# Mutating a nanobody against a Brucella solute-binding protein

The target was a solute-binding protein family 3/N-terminal domain-containing protein from Brucella.

Target sequence: MIAQMTATPERAKTFLMTNPYGAYEMRFIAAKDMKVETLQDLAGKRISVPKGSTQDVAVSGYGIEGLEVVRFDDDALAMQALISGQVDATAAVATVAEDIIKKRNLTNLEIKKDVPIFTLYWSMATRKGSTELHQWLNNFIYYQEVTGRLNELHEKWIGGPIPGGKLPTF

Starting nanobody, numbered sequentially like the target: QVQLQESGGGLVQAGGSLRLSCAGSGRSLSTFLMAWFRQAPGKEREFVSSIRSRNGRQVYRDSVKGRFTIARDNAANAVYLQMNSLKPEDTAVYYCAALDFKGNDLYWGQGTQVTVSS

The predicted pose of the binder on its target:
Amino acid sequence: MIAQMTATPERAKTFLMTNPYGAYEMRFIAAKDMKVETLQDLAGKRISVPKGSTQDVAVSGYGIEGLEVVRFDDDALAMQALISGQVDATAAVATVAEDIIKKRNLTNLEIKKDVPIFTLYWSMATRKGSTELHQWLNNFIYYQEVTGRLNELHEKWIGGPIPGGKLPTF
Amino acid sequence: QVQLQESGGGLVQAGGSLRLSCAGSGRSLSTFLMAWFRQAPGKEREFVSSIRSRNGRQVYRDSVKGRFTIARDNAANAVYLQMNSLKPEDTAVYYCAALDFKGNDLYWGQGTQVTVSS
Repeated sequence: MIAQMTATPERAKTFLMTNPYGAYEMRFIAAKDMKVETLQDLAGKRISVPKGSTQDVAVSGYGIEGLEVVRFDDDALAMQALISGQVDATAAVATVAEDIIKKRNLTNLEIKKDVPIFTLYWSMATRKGSTELHQWLNNFIYYQEVTGRLNELHEKWIGGPIPGGKLPTF
Repeated sequence: QVQLQESGGGLVQAGGSLRLSCAGSGRSLSTFLMAWFRQAPGKEREFVSSIRSRNGRQVYRDSVKGRFTIARDNAANAVYLQMNSLKPEDTAVYYCAALDFKGNDLYWGQGTQVTVSS
């Protein structure tokens, strides 16, 4: 069994994949008064990212006029650039950013929820032929979701509620 | 799981052309956002161009628009950057990147040197 594996058609050729049991979001973080309702609202803005990160490649590829990507050595420095006012926004894992905002009492900043960068969903994988274990895991995940327990665990260990309140099924 | 290998770099005179290739192995690149970045000595790595998987949308940095063309060849499992009207300021190491949003998979090639002499 493998955990924290995103279900894809390619992986399904080799594994039996469960429905997802968790997720995290990559989001923009910016001042509460900065409008970020569409990608175009980032025009002319300076966005910090860690060098060579998924956010670097994703944000750089938007092709938005006047958007400036400012690169830092790691996630912490990219976030600090937002905090210090060097940039207008940063792209970060939402739950990590929420934790930093809360712990440092950064009441002027928020997670911008209208413009997703990406959402990563976590599944488990079992060997082909392990159908009883696969069914057991799916039933377990389903039960934890419908009883609200999965959301409680997600809040406790990931740092926030399940994005969108519900995980996709397949 | 994906390995990217750039090729096609070299020394060229200003006004010349080069075609960079990024060959993928291990997985098909057809579902990836493919991008080219470059880094000149002493400068920050900068975005050059990208091509999306779903709609083929191409994005270019302003300084290369009209001179560079990105193309995807799924049969060859490769992405190309055709660079025309090269200038000395295009001198850099060029890196290929492959991003799969759904898998949180980001892969980088090792780079190919492009040197444009006047």

All structures and binding outcomes described here were computed predictions, and none was measured.

## Design 1: K102S

K102, in the binder's CDR3, only brushed target T6 before it was shortened to serine. The design ranked far higher than the start and became the baseline, the best design so far, on which further mutations were made.

S102 lightly touched target F118, T119 and L120, while a backbone hydrogen bond between binder R45 and target R71 was lost. Such faint new contacts hardly explain so large a gain. Removing a long, positive side chain may have let the loop settle more easily against the target.

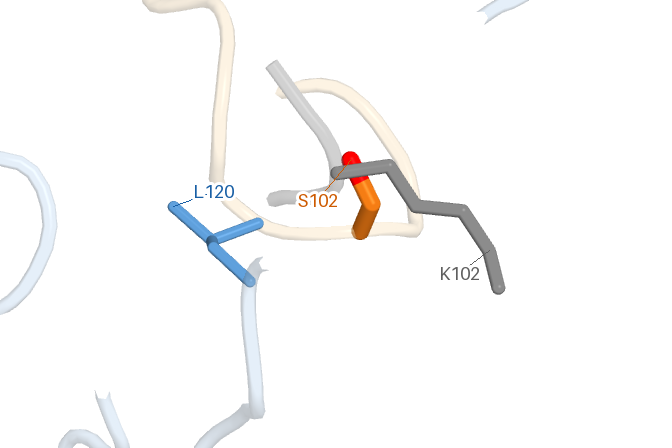
K102S beside target L120, with the old side chain in gray, the new one in orange and target residues in blue. Dashes in these pictures mark polar contacts in a single prediction; the text follows the consensus of the predictions, so the two can differ.

## Design 2: L106F

Binder L106, also in CDR3, packed against target S53, T54 and V57, where a loop runs into a helix. With phenylalanine in its place, the nanobody was predicted to bind far worse, and leucine was kept.

No reliable pose emerged, so the new contacts were unknown. Both residues are hydrophobic, which suggests a problem of shape: a broad, rigid ring may not fit where leucine did.

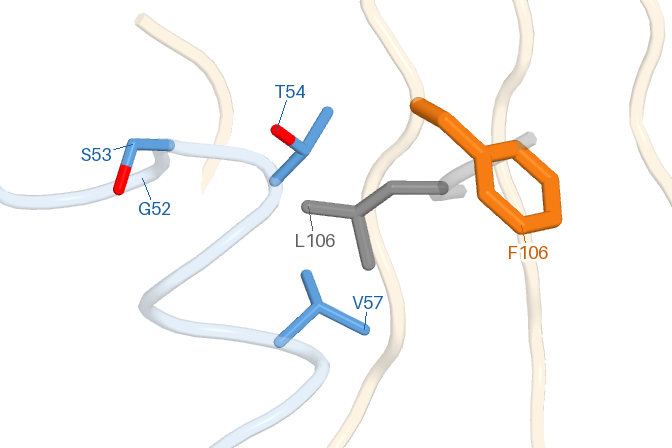
L106F with target G52, S53, T54 and V57.

## Design 3: R57L and L106I

In CDR2, binder R57 formed a hydrogen bond to the backbone of target Y62, while L106 lay against target S53, T54 and V57. They became leucine and isoleucine, respectively. This design ranked far below the baseline and was dropped.

Its placement on the target was uncertain. A leucine side chain cannot donate arginine's hydrogen bond, and isoleucine branches closer to the backbone than leucine does. Either change could have been responsible.

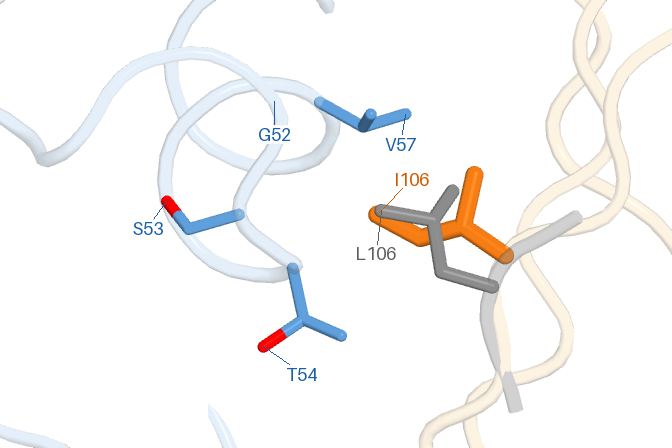
L106I with target G52, S53, T54 and V57.

## Design 4: N55S and N104A

Binder N55 in CDR2 had no steady contact with the target, whereas N104 in CDR3 rested on target L120. Changing them to serine and alanine was expected to help binding, and both mutations entered the baseline.

S55 still made no lasting contact, but A104 packed against target F118 as well as L120. A small nonpolar side chain plausibly suited these hydrophobic strand residues better than a polar amide, although N55S may also have contributed.

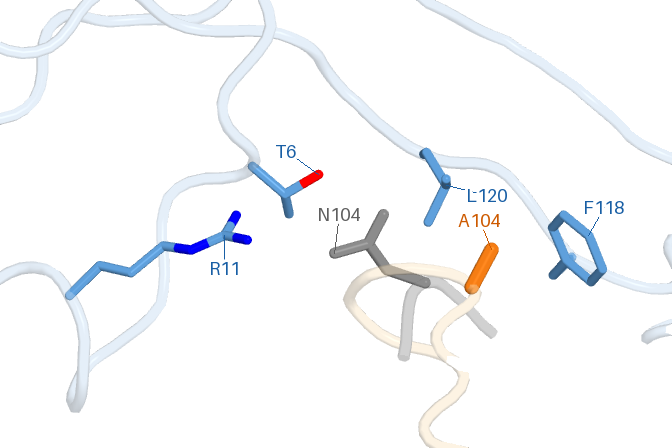
N104A among target T6, R11, F118 and L120.

## Design 5: G103R and D105E

Binder G103 grazed target T6 and L120, and its CDR3 neighbor D105 had no consistent partner. With arginine at 103 and glutamate at 105, the design ranked higher and became the new baseline.

R103 lay near target R11, a pairing of like charges that would normally be unfavorable, and E105 remained without a steady contact. Elsewhere, binder L99 gained packing against target F118. Replacing a flexible glycine may have steadied the loop, but the effects of the two mutations could not be separated.

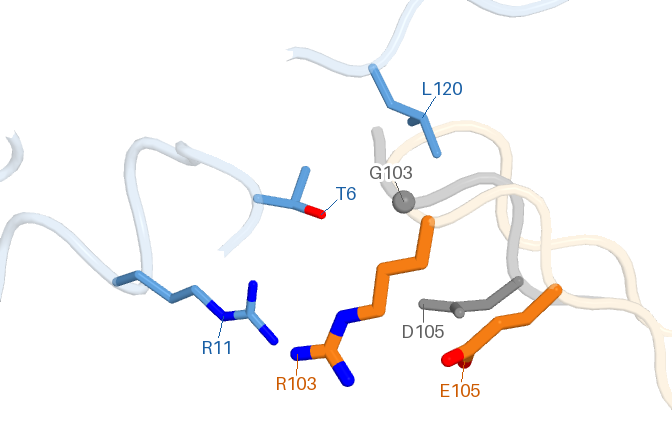
G103R and D105E with target T6, R11 and L120.

## Design 6: L33I and R52S

Binder L33 in CDR1 lightly touched target V57, and binder R52 in CDR2 skimmed target G61 and Y62. They were replaced by isoleucine and serine. Predicted binding was far worse, so neither mutation was retained.

Neither new residue held a steady contact. Binder V59 gained packing on target G61, but binder L99 lost its contact with target F118. The original residues may have supported the surrounding loops more than their light contacts suggested.

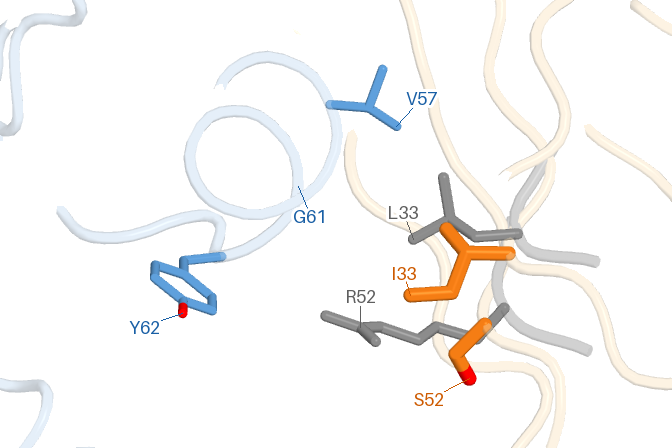
R52S and L33I with target V57, G61 and Y62.

## Design 7: V59T and L106G

Binder V59 in CDR2 sat against target G63, and L106 covered target S53, T54 and V57. Substituting threonine at 59 and glycine at 106 was expected to hurt binding greatly, and the baseline stood.

The complex could not be modelled with confidence. Glycine removed the whole leucine side chain and probably loosened the loop, while threonine added polarity at a packing contact. The loss of leucine was a plausible cause, though it was not isolated.

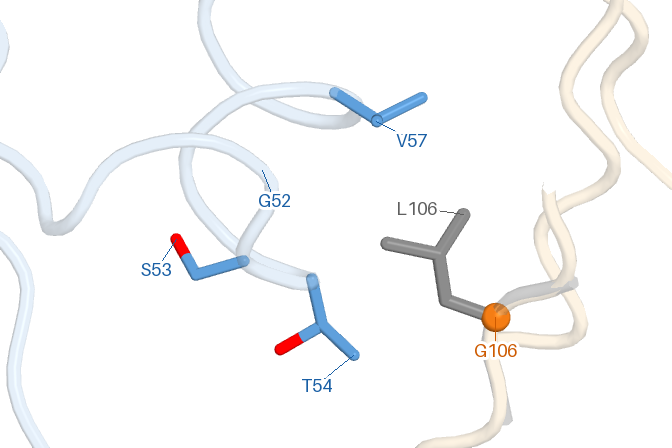
L106G overlaid on the baseline pose, with target G52, S53, T54 and V57.

## Design 8: S102D and R103T

Binder S102 now brushed target T6 and L120, and R103 stood near the positive charge of target R11. They became aspartate and threonine. The ranking was essentially unchanged, and the pair was not adopted.

D102 kept the same light contacts, while T103 packed on target T6. Removing the like-charge pairing thus brought no net benefit. Both positions may have been fairly tolerant, or the mutations may have offset each other.

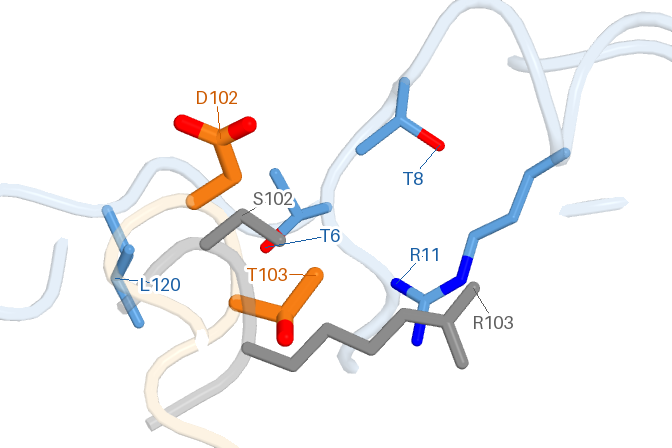
R103T and S102D with target T6, T8, R11 and L120.

## Design 9: R103Y and A104M

Binder R103, close to target R11, became tyrosine, and A104, which rested on target F118 and L120, became methionine. The result ranked lower than the baseline and was set aside.

Y103 packed against target T8 and R11, and M104 kept alanine's partners. Added contact therefore did not mean better predicted binding. Two bulky neighbors may have crowded the loop, but the contacts gave no clear explanation.

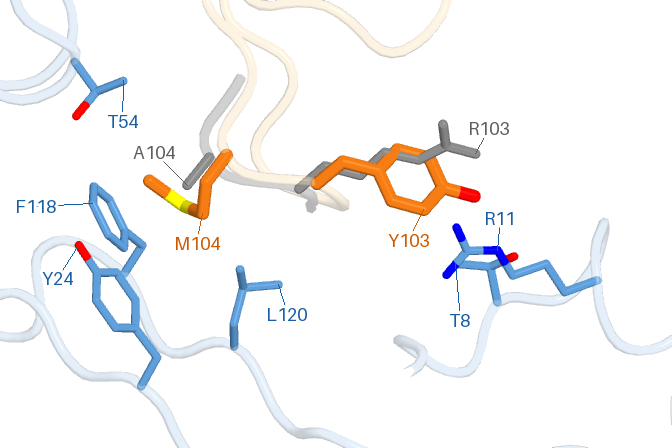
A104M and R103Y with target residues including T8, R11, F118 and L120.

## Design 10: A35M and F101I

Binder A35, at the end of CDR1, made slight contact with target V57, while F101 in CDR3 bridged target A58 and F118. The design with methionine at 35 and isoleucine at 101 was predicted to bind far worse and was discarded.

It had no dependable pose. Isoleucine may have been too short to replace the ring spanning helix and strand, or methionine may have crowded the space beside target V57.

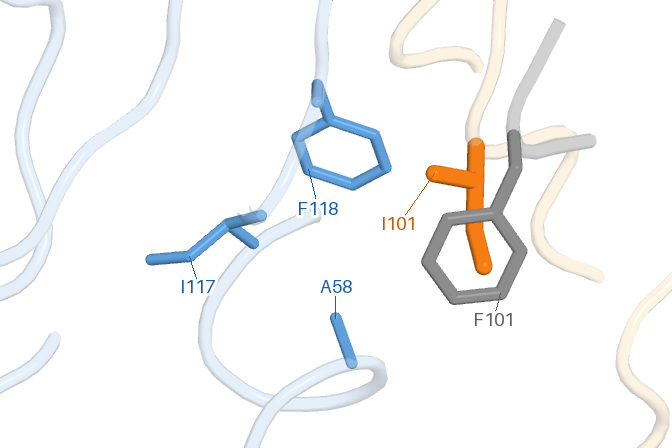
F101I overlaid on the baseline pose, with target A58, I117 and F118.

## Design 11: L106Y

Tyrosine replaced binder L106 at its contact with target S53, T54 and V57. The design fell far below the baseline in the ranking, so leucine stayed.

The prediction did not settle on a trustworthy pose. Phenylalanine and tyrosine had now each been tested alone here with similar results, pointing to their shared aromatic bulk as the likely difficulty.

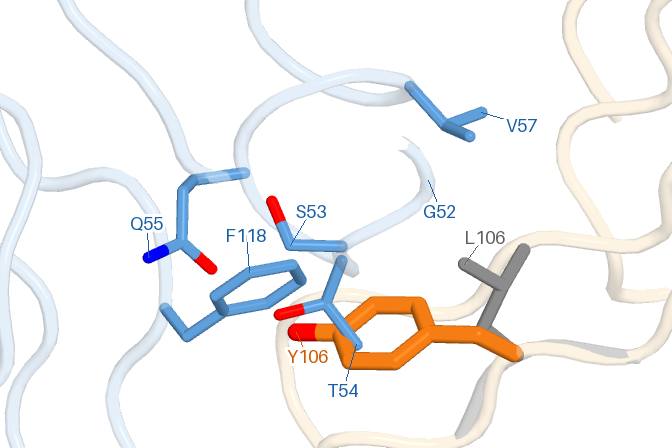
L106Y overlaid on the baseline pose, with target residues including S53, T54 and V57.

## Design 12: A97F

Binder A97, at the base of CDR3, made only glancing contact with target V57. Enlarging it to phenylalanine was expected to hurt binding severely, and the mutation was not carried forward.

F97 packed on target T54 and V57, but the nanobody adopted a different pose. The ring probably could not fit within the original arrangement. A light contact need not mean that there is room to fill.

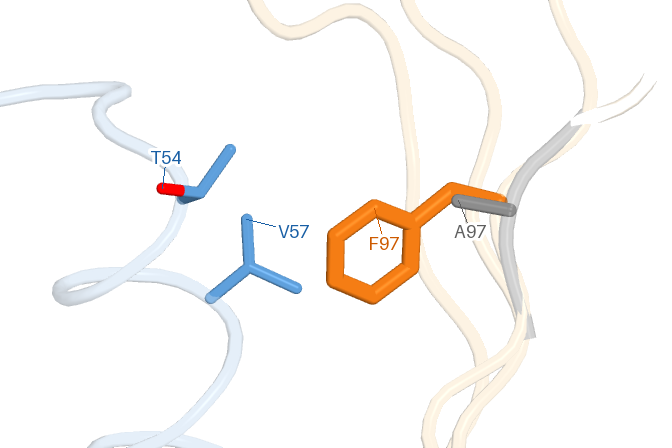
A97F with target T54 and V57, the previous binder overlaid on the variant's pose.

## Design 13: A104M and L106Y

Methionine replaced binder A104, which lay on target F118 and L120, and tyrosine replaced L106, which lay on target S53, T54 and V57. This combination ranked far lower, leaving the baseline in place.

No convincing pose was found. L106Y alone had done the same, so the result showed only that methionine did not rescue it.

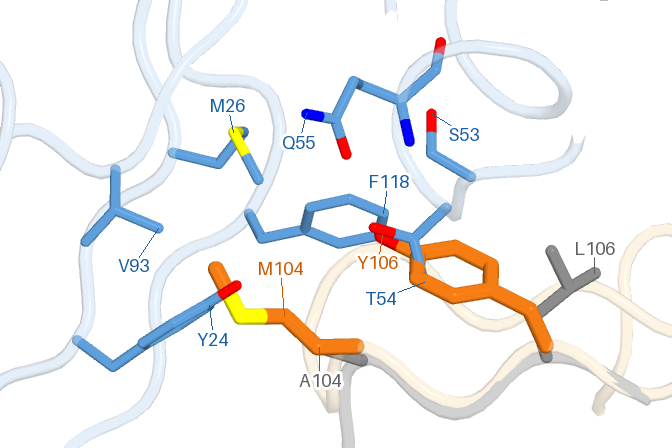
L106Y and A104M overlaid on the baseline pose, with target residues including S53, T54 and F118.

## Design 14: R103Q

Binder R103, the neighbor of target R11, was changed to uncharged glutamine. The design ranked about level with the baseline, which kept its arginine.

Q103 lightly touched target T6, T8 and L120. This single mutation suggested that the positive charge was neither needed nor very costly. The gain in design 5 therefore probably did not depend on that charge.

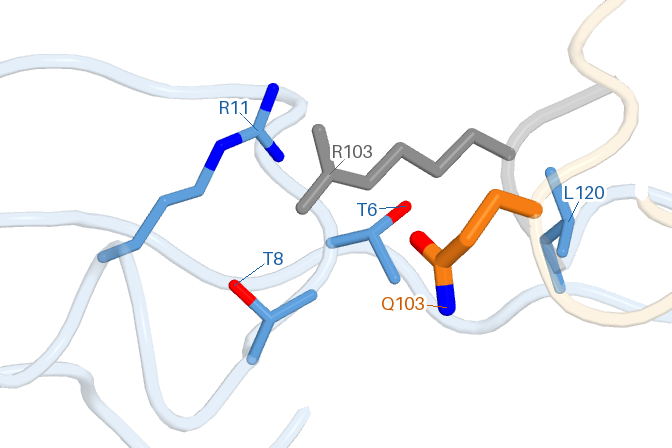
R103Q with target T6, T8, R11 and L120.

## Design 15: L99I

Binder L99 in CDR3 nestled among target T54, V57, A58 and F118. With its isomer isoleucine, the nanobody was predicted to bind far worse, and L99 was retained.

I99 still packed on target T54 and V57 but no longer on A58 or F118. The salt bridge from binder E44 to target K51 disappeared, as did the contact between binder A104 and target F118. Binder V59 gained packing on target G61 and Y62. Moving one branch of a side chain apparently shifted the wider interface, even though size and hydrophobicity were preserved.

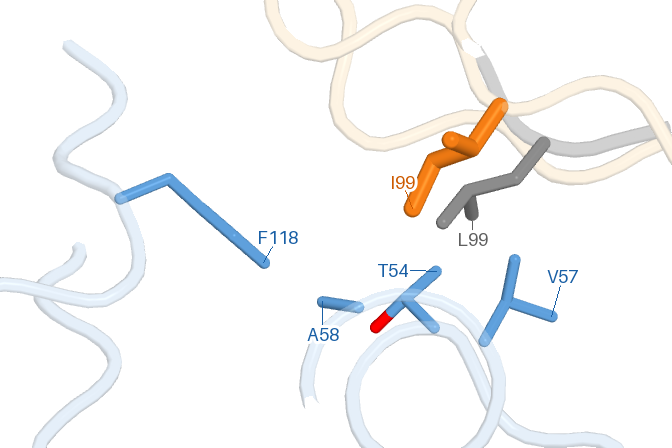
L99I with target T54, V57, A58 and F118.

## Design 16: L99H and F101Y

Binder L99 contacted target T54, V57, A58 and F118, sharing the latter two with binder F101. The two became histidine and tyrosine, respectively. Their design ranked far lower and was not kept.

Its binding geometry remained unresolved. Both mutations brought polar groups to a largely hydrophobic patch, where burial without hydrogen-bond partners would be costly. Histidine also changed the shape at 99, so the cause could not be narrowed down.

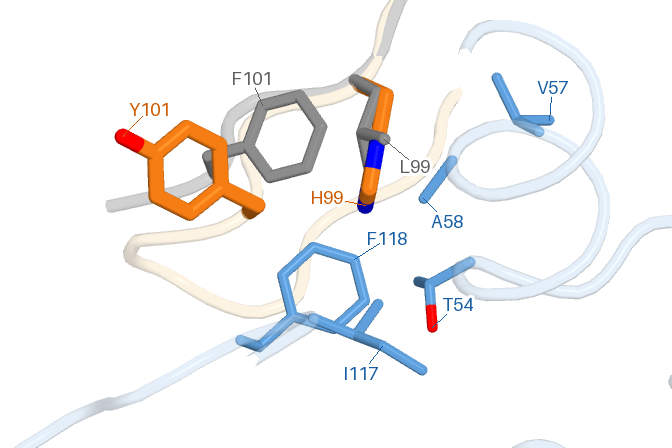
L99H and F101Y overlaid on the baseline pose, with target T54, V57, A58, I117 and F118.

## Design 17: R57L and L106K

Leucine replaced binder R57, the hydrogen-bond partner of the target Y62 backbone, and lysine replaced L106 against target S53, T54 and V57. The pair was expected to hurt binding badly, and the baseline was unchanged.

No pose could be assigned reliably. Lysine would bring a charge to a site that had held a nonpolar side chain. However, R57L only ever appeared alongside a mutation at 106, so its own cost remained unknown.

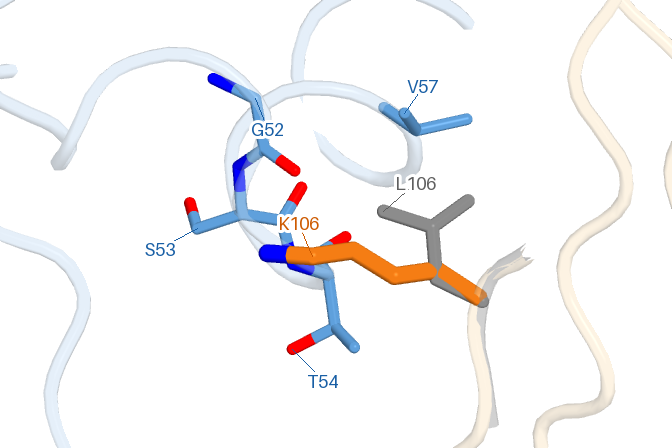
L106K overlaid on the baseline pose, with target G52, S53, T54 and V57.

## The resulting nanobody

Design 5 was the best overall, carrying N55S, K102S, G103R, N104A and D105E. It ranked far higher than the start, and its interface was predicted with confidence.

Final sequence: QVQLQESGGGLVQAGGSLRLSCAGSGRSLSTFLMAWFRQAPGKEREFVSSIRSRSGRQVYRDSVKGRFTIARDNAANAVYLQMNSLKPEDTAVYYCAALDFSRAELYWGQGTQVTVSS

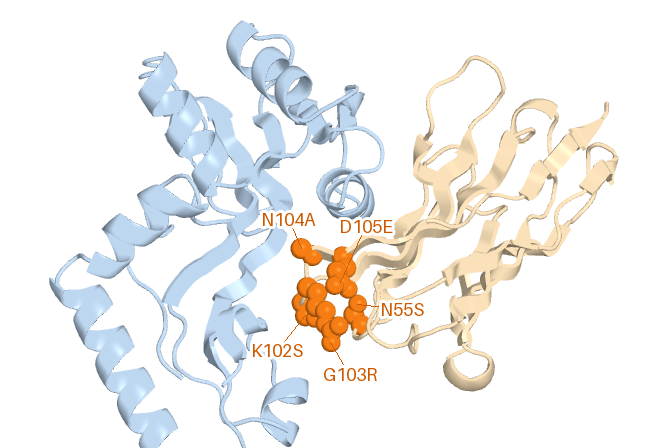
The whole final complex, with the target in pale blue, the binder in pale orange and side chains that differ from the start as orange spheres.

## What this target wants from a binder

The predictions favored closely fitted hydrophobic side chains over target T54, V57 and A58 on the helix and F118 on the nearby strand. Binder L99, F101 and L106 supplied this packing. Leucine was preferred to isoleucine at 99 and to aromatic rings at 106. Phenylalanine remained the choice at 101, although its replacements were tested only in pairs.

Around this core, the favored design had a short side chain at binder position 102 and alanine at 104, against target F118 and L120. Position 103 accepted arginine or glutamine about equally.

The binder's framework also carried the modelled interface, though these residues were never mutated. Binder F37 and W108 packed on target V57, and W108 also hydrogen-bonded to the target G52 backbone. Binder F47 covered target S60 and G61, and binder E44 paired with target K51. From CDR2, R57 bonded to the target Y62 backbone and V59 rested on target G63.

The predictions argued against aromatic bulk at binder 97 or 106 and altered branching at 99. With less certainty, they also disfavored polar groups in the hydrophobic core, bulky residues at 103 and 104 together, and replacing L33 and R52 together. They favored preserving the core's shape and making modest changes in the CDR3 residues beside it.